The target is a cytoplasmic protein from Oceanispirochaeta.

Target sequence: MKKVIIFAFQGEPVCFAHAMLNVLNMDEKGYETGLIIEGSACSLIGALNEPSHPQHKLYSKIISKGLLAGVCRACCHQMGTLEEAEAQGLPLLSDMAGHPPMEPWISKGYEVITL

Starting nanobody, numbered sequentially along its chain: QVQLQESGGGLVQPGGSLRLSCAASGRDISLLAVSWFRQAPGKEREFVATALGRFGSTFYADSVQGRFTVSRDNAKNTVYLQMNSLKPEDTAVYYCAIWDDEIDEPPGFYWGQGTQVTVSS

In silico complex, binder last:
């Protein structure tokens, strides 16, 4: 069984879109996979939730298929999107000094890819 | 077409417990995030708890951490919210929600109709 977790760090829209597209593609191919939103990508949380945003449908597909594994709490705070992440009920992770650790995924046999 | 039915609300004294159910039909929710929200009169709806399906993790608002537990029974297509040590400030209508992109409408949260929880002496 192939297991891949993608940590998306980049807030540039094209970079983030590729993270979402790769998670969706791996899911379609039968991988155990998911997305963690980190770093400056946390700044996108509010805008991605707007129906008019060009990437809203990708974001919605990630969430609707249950592929969102976590969002960095500390980075949302730094980016000013913490209230929006809470309002969306997103899985805010903070176990490593306010950030999501990669180690639990590695110990479960996931390959960790950062984008 | 997905439908969410909340149940289990009621009147309880402070310190008491209730267990809410969110039964889904029309869609298998076993891999989906299911969230609980609540809304007190005159206030905005606020996040309570989320149960992830694929990853099995649970997440809680600070105000309920340690008192509420969310769980799921995938065989019954149902998510539960166990509420212990209830306080008057927990009084609200409780809603479960899933994110839905299968309707012709723009994607977004699909909400149940809600169940009333009243914590009063």
């Amino acid at each position: 069984m192939k297991k891949v977790i993608i940590f998306a760090f980049q807030g540039e829209p094209v970079c983030f879109a590729h993270a979402m597209l790769n998670v969706l593609n791996m899911d379609e191919k039968g991988y155990e996979t998911g997305l963690i939103i980190e770093g400056s990508a946390c700044s996108l949380i509010g805008a991605l939730n707007e129906p008019s945003h060009p990437q809203h449908k990708l974001y919605s597909k990630i969430i609707s298929k249950g592929l969102l594994a976590g969002v960095c709490r500390a980075c949302c705070h730094q980016m000013g999107t913490l209230e929006e992440a809470e309002a969306q009920g997103l899985p805010l992770l903070s176990d490593m000094a306010g950030h999501p650790p990669m180690e639990p995924w590695i110990s479960k046999g996931y390959e960790v890819i950062t984008l | 077409q997905v439908q969410l039915q909340e149940s289990g609300g009621g009147l309880v004294q402070p310190g008491g417990s209730l267990r809410l159910s969110c039964a889904a039909s029309g869609r298998d929710i076993s891999l989906l995030a299911v969230s609980w929200f609540r809304q007190a009169p005159g206030k905005e709806r606020e996040f309570v708890a989320t149960a992830l399906g694929r990853f099995g993790s649970t997440f809680y608002a600070d105000s309920v951490q340690g008192r509420f537990t969310v769980s799921r029974d995938n065989a019954k297509n149902t998510v539960y919210l166990q509420m212990n040590s209830l306080k008057p400030e927990d009084t609200a209508v409780y809603y479960c929600a899933i994110w839905d992109d299968e309707i012709d409408e723009p994607p977004g949260f699909y909400w149940g109709q809600g169940t009333q929880v009243t914590v009063s002496s």

All structures and binding outcomes here are computed predictions, not measurements.

What happens when the binder's Leu32, in CDR1, becomes isoleucine? L32I is predicted to be helpful and enters the running best. Both side chains rest against the target's Lys65, while the binder's Leu52 and Phe55 lose touch with the target's Ala69 and Gly34, respectively. Branching closer to the backbone may suit this spot, but the contacts do not explain the gain.

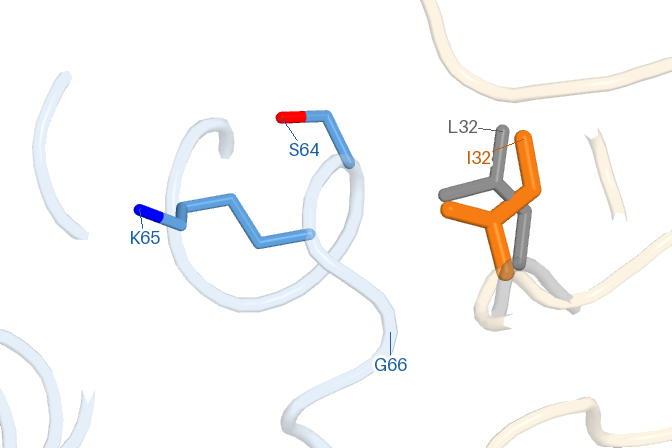
L32I beside the target's Ser64, Lys65 and Gly66, with the old side chain gray, the new one orange and target residues blue. Throughout, dashed lines are the polar contacts of just the one model drawn; the text follows the consensus of the predictions, so the two can differ.

How does the design respond to a hydroxyl on its CDR2 residue Phe59? F59Y is predicted to be harmful, so phenylalanine stays. Tyrosine still lies against the target's Pro91 and Leu92 but loses Leu93, and a new salt bridge from the binder's Asp62 to the target's Arg73 does not compensate. A polar tip may sit poorly on this nonpolar patch.

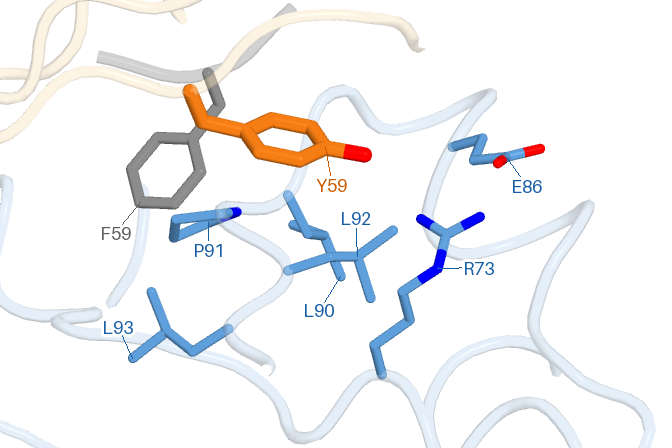
F59Y near the target's Pro91, Leu92 and Leu93.

In CDR3, what follows from exchanging Asp101 for threonine? The prediction for D101T is harmful, and the edit is dropped. Aspartate touches the target's helical Ser60 and Ser64 and hydrogen-bonds to the latter, whereas threonine keeps only the Ser60 contact. That loss need not be the cause, since threonine's branched shape could itself fit the loop poorly.

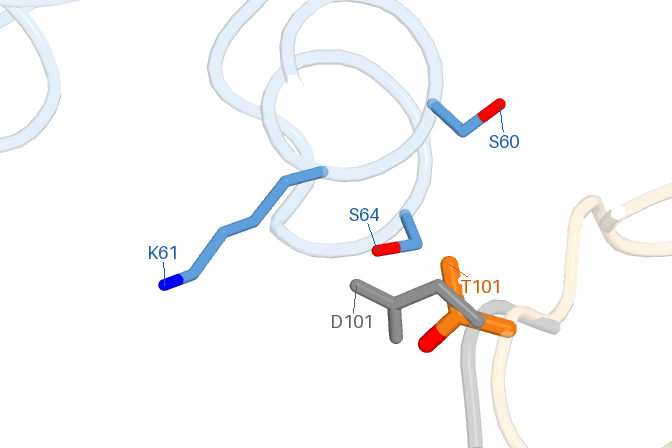
D101T with the target's Ser60, Lys61 and Ser64.

What does serine do in place of Arg54 in CDR2? R54S is predicted to be very harmful and is set aside. Arginine forms a salt bridge with the target's Asp27, hydrogen-bonds to the backbone of its Lys65 and lies along its Gly66 and Leu67. With serine, which is short and uncharged, the binder cannot be placed reliably on the target.

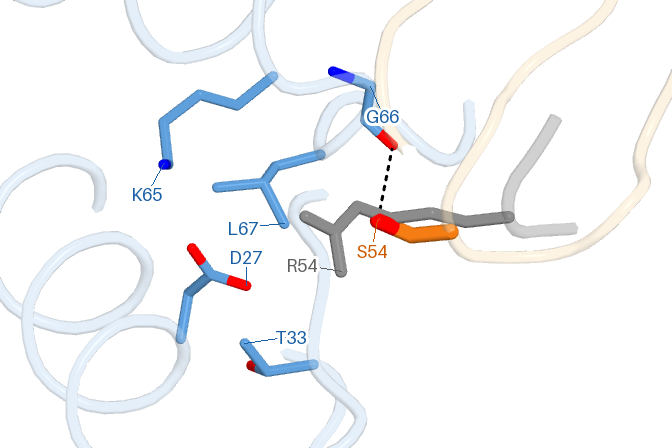
R54S with the target's Asp27, Lys65, Gly66 and Leu67.

And glutamine at the same position? R54Q is also predicted to be very harmful, leaving arginine in place. Again no dependable bound arrangement emerges, so there are no new contacts to compare. Glutamine is fairly long and can donate hydrogen bonds, which suggests that arginine's extra reach and positive charge opposite the target's Asp27 are what matter.

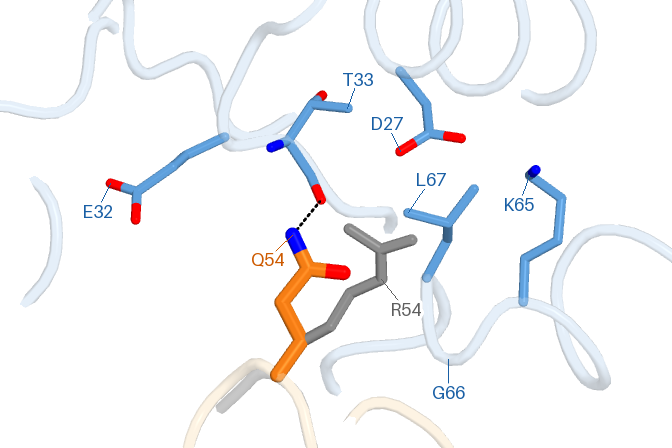
R54Q near the target's Asp27, Glu32 and Lys65.

How does asparagine fare in place of the binder's Leu52, also in CDR2? L52N is predicted to be helpful and joins L32I in the running best. Leucine's contact with the target's Pro91 gives way to a hydrogen bond to the backbone of its Gly66, so a short amide may suit this loop's polar main chain. Among other shifts, the binder's Asp62 gains a salt bridge with the target's Arg73, and the binder's Thr50 loses its bond to the target's Gly89 backbone.

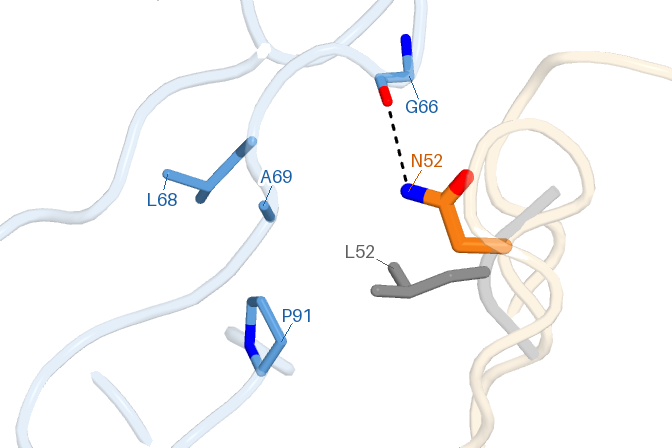
L52N among the target's Gly66, Leu68, Ala69 and Pro91.

What comes of turning Arg27 in CDR1 into threonine? R27T is predicted to be harmless, but it brings no gain and is not kept. Arginine hydrogen-bonds to the backbone of the target's Ser64, while threonine finds no lasting partner. That bond appears to be dispensable.

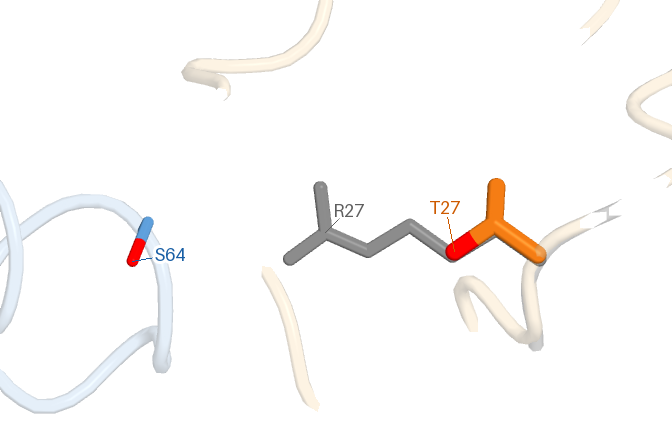
R27T beside the target's Ser64.

What if the binder's Phe59 becomes glutamate? This edit, F59E, is predicted to be harmful and is discarded. The ring's contacts with the target's Pro91 and Leu93 are replaced by contacts with its Leu90 and Pro91 and a hydrogen bond to its Leu92 backbone. The binder's Asp62 also loses its salt bridge. Placing a charge among nonpolar residues probably costs more than the new bond returns.

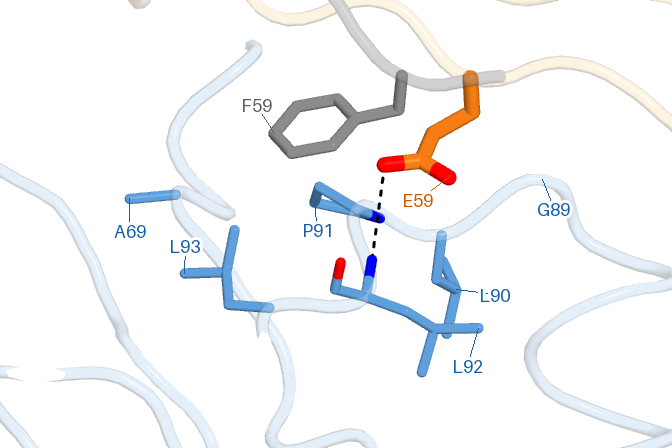
F59E with the target's Leu90, Pro91, Leu92 and Leu93.

How does methionine compare with phenylalanine there? F59M is predicted to be very harmful, so Phe59 remains. Methionine meets the target's Glu86 and Leu92 instead of Pro91 and Leu93, and the binder's Asp62 again parts from the target's Arg73. Nonpolar character alone seems insufficient, perhaps because a flexible chain cannot cover a proline as a flat ring does.

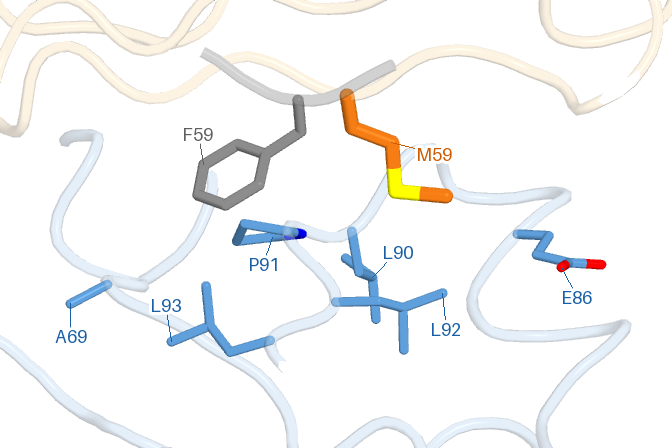
F59M with the target's Glu86, Pro91, Leu92 and Leu93.

What is the effect of replacing Pro107 in CDR3 with asparagine? P107N is predicted to be very helpful and is added to the running best. Proline sits against the target's His56 and Ser60, whereas asparagine hydrogen-bonds to the target's Asn49 through both its backbone and its side chain. The binder's Trp99 and Asp101 also gain contact with the target's Gln88 and Lys61, respectively. Removing proline frees a backbone NH and relaxes the chain, which plausibly lets the loop settle differently.

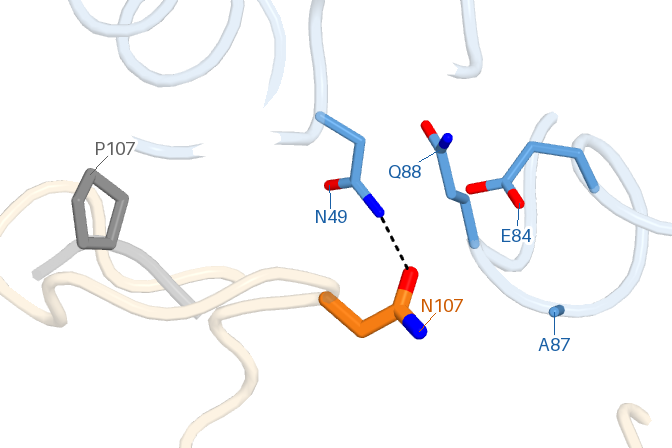
P107N, with the old binder laid onto the new pose, near the target's Asn49, Glu84, Ala87 and Gln88.

What changes if that new asparagine becomes tyrosine? N107Y is predicted to be harmless, with no advantage, so Asn107 stays. The backbone hydrogen bond to the target's Asn49 survives. Tyrosine gives up the side-chain bond to that residue, forms one to the target's Glu84 and spreads against its Asn49, Glu84, Ala87 and Gln88. The shared backbone bond may count for more than the added surface.

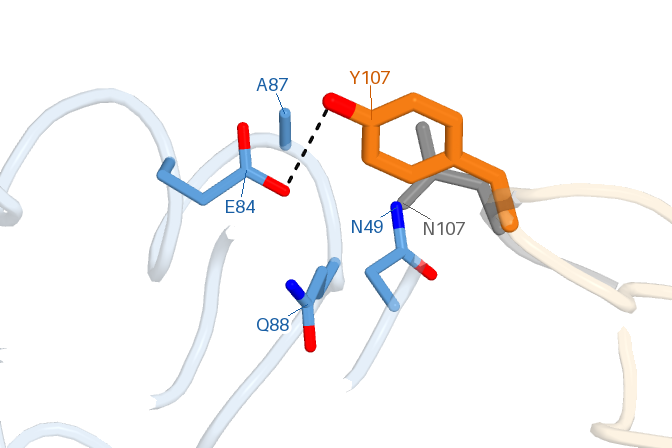
N107Y among the target's Asn49, Glu84, Ala87 and Gln88.

Does lengthening the binder's Asp101 to glutamate make a difference? D101E is predicted to be neutral and is not adopted. In the running best, aspartate now touches the target's Ser60, Lys61 and Ser64, with a salt bridge to Lys61 and a hydrogen bond to Ser64. Glutamate keeps the hydrogen bond and still meets Ser60 and Lys61, but lacks the salt bridge, which therefore seems to contribute little.

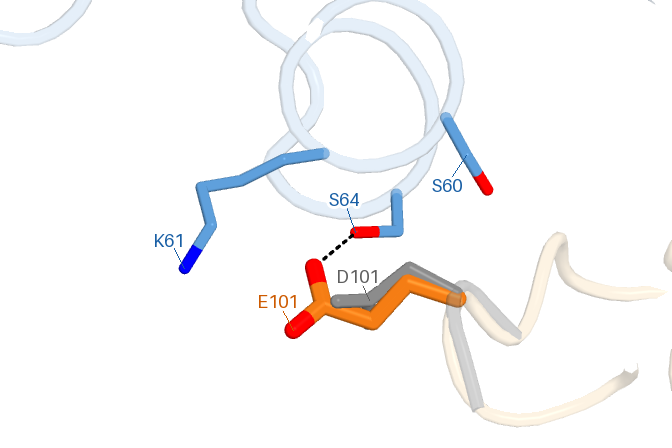
D101E beside the target's Ser60, Lys61 and Ser64.

What about tyrosine in place of Asp104 in CDR3? The prediction for D104Y is harmless, and the running best is unchanged. Aspartate only grazes the target's Pro51, and tyrosine merely brushes its Pro51 and Lys57. This position probably lies too near the edge of the interface for the swap to register.

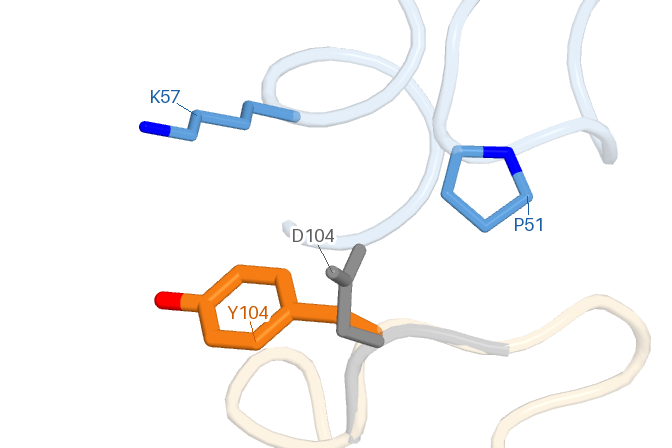
D104Y near the target's Pro51 and Lys57.

What happens when the binder's Asp101 becomes glycine? D101G is predicted to be harmful, and aspartate is retained. The salt bridge to the target's Lys61 and the hydrogen bond to its Ser64 disappear, leaving only glancing contact with Ser60 and Ser64. Having no side chain, glycine may leave the loop too flexible and poorly supported against the helix.

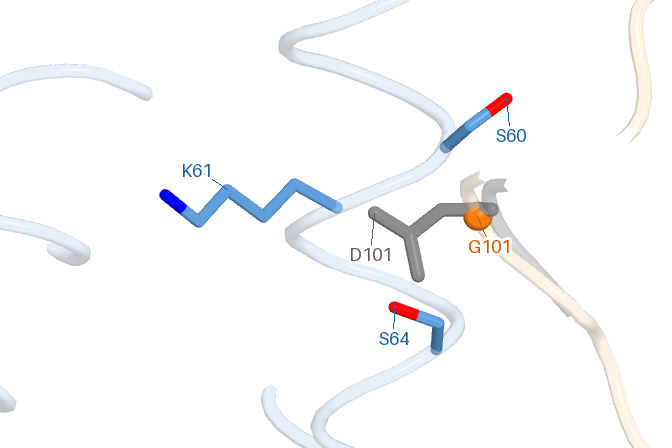
D101G with the target's Ser60, Lys61 and Ser64.

How does asparagine serve in place of the binder's Arg54? R54N is predicted to be harmful and is not carried forward. Asparagine hydrogen-bonds to the target's Gly66 backbone, but loses arginine's links to the target's Asp27, Lys65 and Leu67. The binder's Asn52 also loses its own bond to that glycine, and new contacts from the binder's Ile32, Phe37 and Phe47 do not make up the difference. As in the serine and glutamine rounds, missing charge and reach are the likely reason.

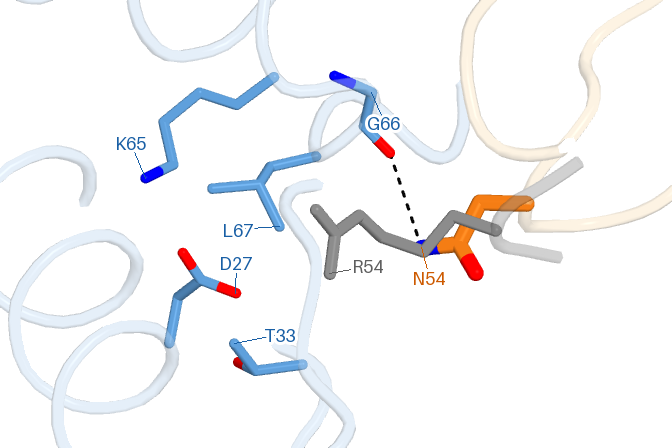
R54N with the target's Asp27, Lys65, Gly66 and Leu67.

What results from putting methionine at Pro106 in CDR3? P106M is predicted to be harmful, so proline stays. Proline rests against the target's Pro51, which methionine hardly reaches. The binder's Asn107 also loses its backbone bond to the target's Asn49, and the binder's Trp99 leaves the target's Gln88. The longer side chain seems to disturb how the surrounding loop is seated.

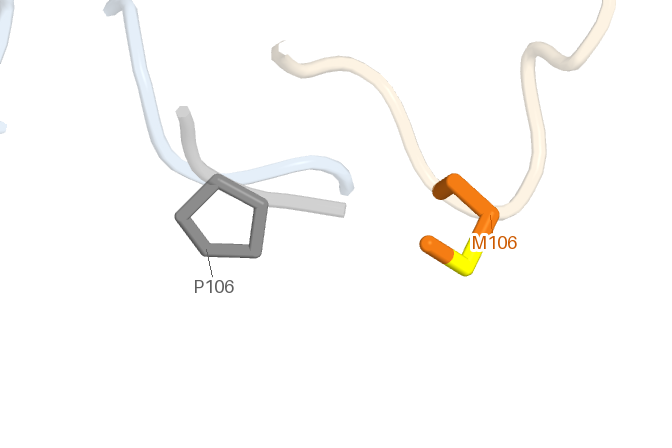
P106M, with the old binder laid onto the new pose and no target residue close enough to be drawn.

How does serine compare with the binder's Asp101? D101S is predicted to be harmless, though it does not displace the running best. Serine touches only the target's Ser60, giving up the salt bridge to its Lys61 and the hydrogen bond to its Ser64. Threonine has that same contact in an earlier design yet fares worse, so contacts alone do not explain this position. An unbranched start to the side chain, shared by aspartate, glutamate and serine, may be what the loop prefers.

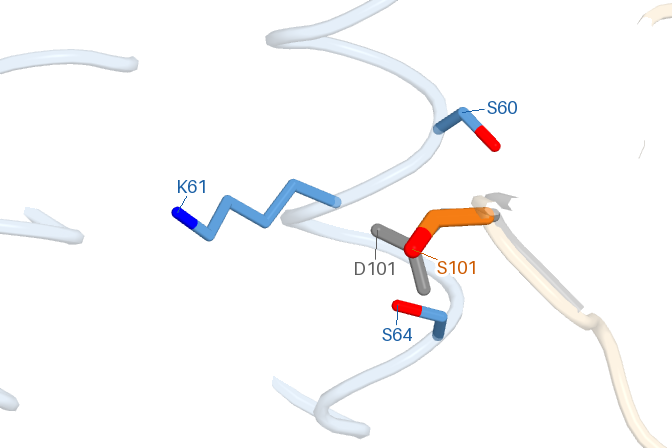
D101S beside the target's Ser60, Lys61 and Ser64.

What does arginine do in place of the binder's Asn107? N107R is predicted to be neutral, and asparagine is kept. Arginine trades the side-chain bond to the target's Asn49 for a salt bridge with its Glu84 and contact with its Ala87, while preserving the backbone bond to Asn49. Asparagine, tyrosine and arginine fare alike, which suggests that the earlier gain comes mainly from replacing proline.

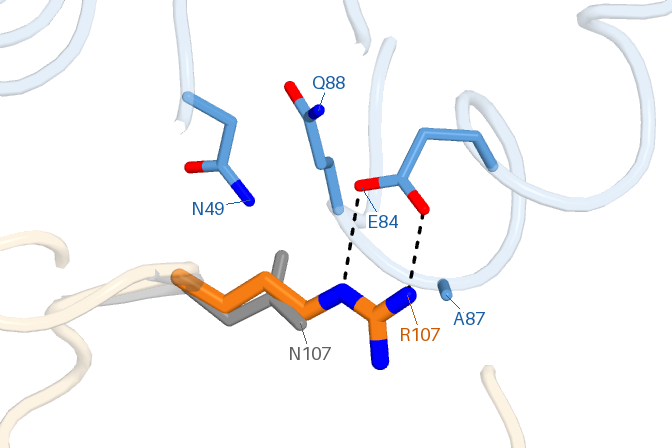
N107R among the target's Asn49, Glu84, Ala87 and Gln88.

What if the binder's Pro106 becomes alanine? P106A is predicted to be harmless, but offers no improvement and is left out. Alanine lies against the target's Asn49 instead of its Pro51. Set beside the methionine round, this suggests that the position needs a compact residue more than it needs proline's ring.

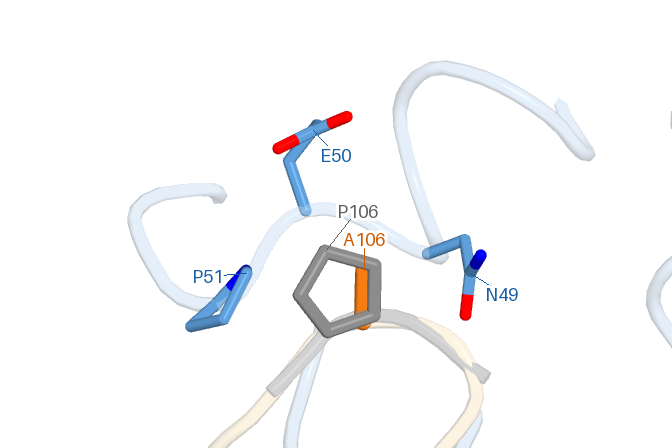
P106A near the target's Asn49, Glu50 and Pro51.

The best design overall carries L32I, L52N and P107N. It is predicted to be far better than the starting nanobody, and its interface is modelled with confidence.

Final sequence: QVQLQESGGGLVQPGGSLRLSCAASGRDISLIAVSWFRQAPGKEREFVATANGRFGSTFYADSVQGRFTVSRDNAKNTVYLQMNSLKPEDTAVYYCAIWDDEIDEPNGFYWGQGTQVTVSS

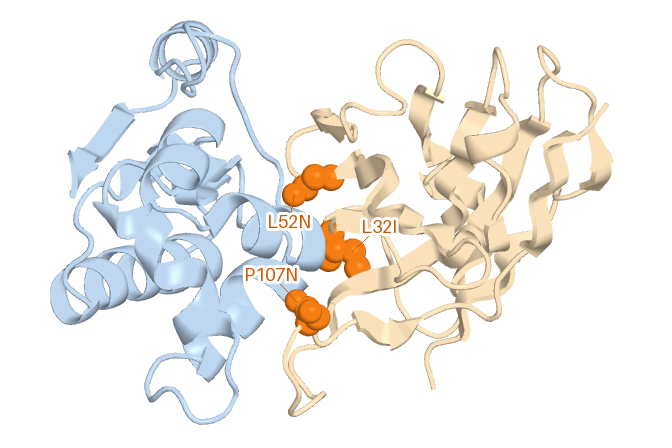
The whole final complex, with the target pale blue, the binder pale orange and the side chains that differ from the start shown as orange spheres.

Against this target, the predictions favor a CDR2 with a long, positive arginine at 54, reaching the target's Asp27 and the backbone of its Lys65 and Gly66. They also favor a plain phenylalanine ring at 59, over the target's Pro91, and asparagine rather than leucine at 52, bonded to the target's Gly66 backbone. In CDR1, isoleucine is preferred to leucine at 32, against the target's Lys65.

In CDR3, they favor a residue at 107 whose backbone can bond to the target's Asn49, with asparagine, tyrosine and arginine all serving. Position 106 suits compact proline or alanine, and 101 accepts aspartate, glutamate or serine. The modelled interface also rests on untested binder residues: aromatic Phe47, Phe55, Trp99 and Phe109, and Asp62 with its salt bridge to the target's Arg73. Binder positions 27 and 104 each tolerate the one edit tried.

The predictions argue against shorter, neutral side chains at binder position 54, tyrosine, glutamate or methionine at 59, glycine or threonine at 101, methionine at 106 and proline at 107.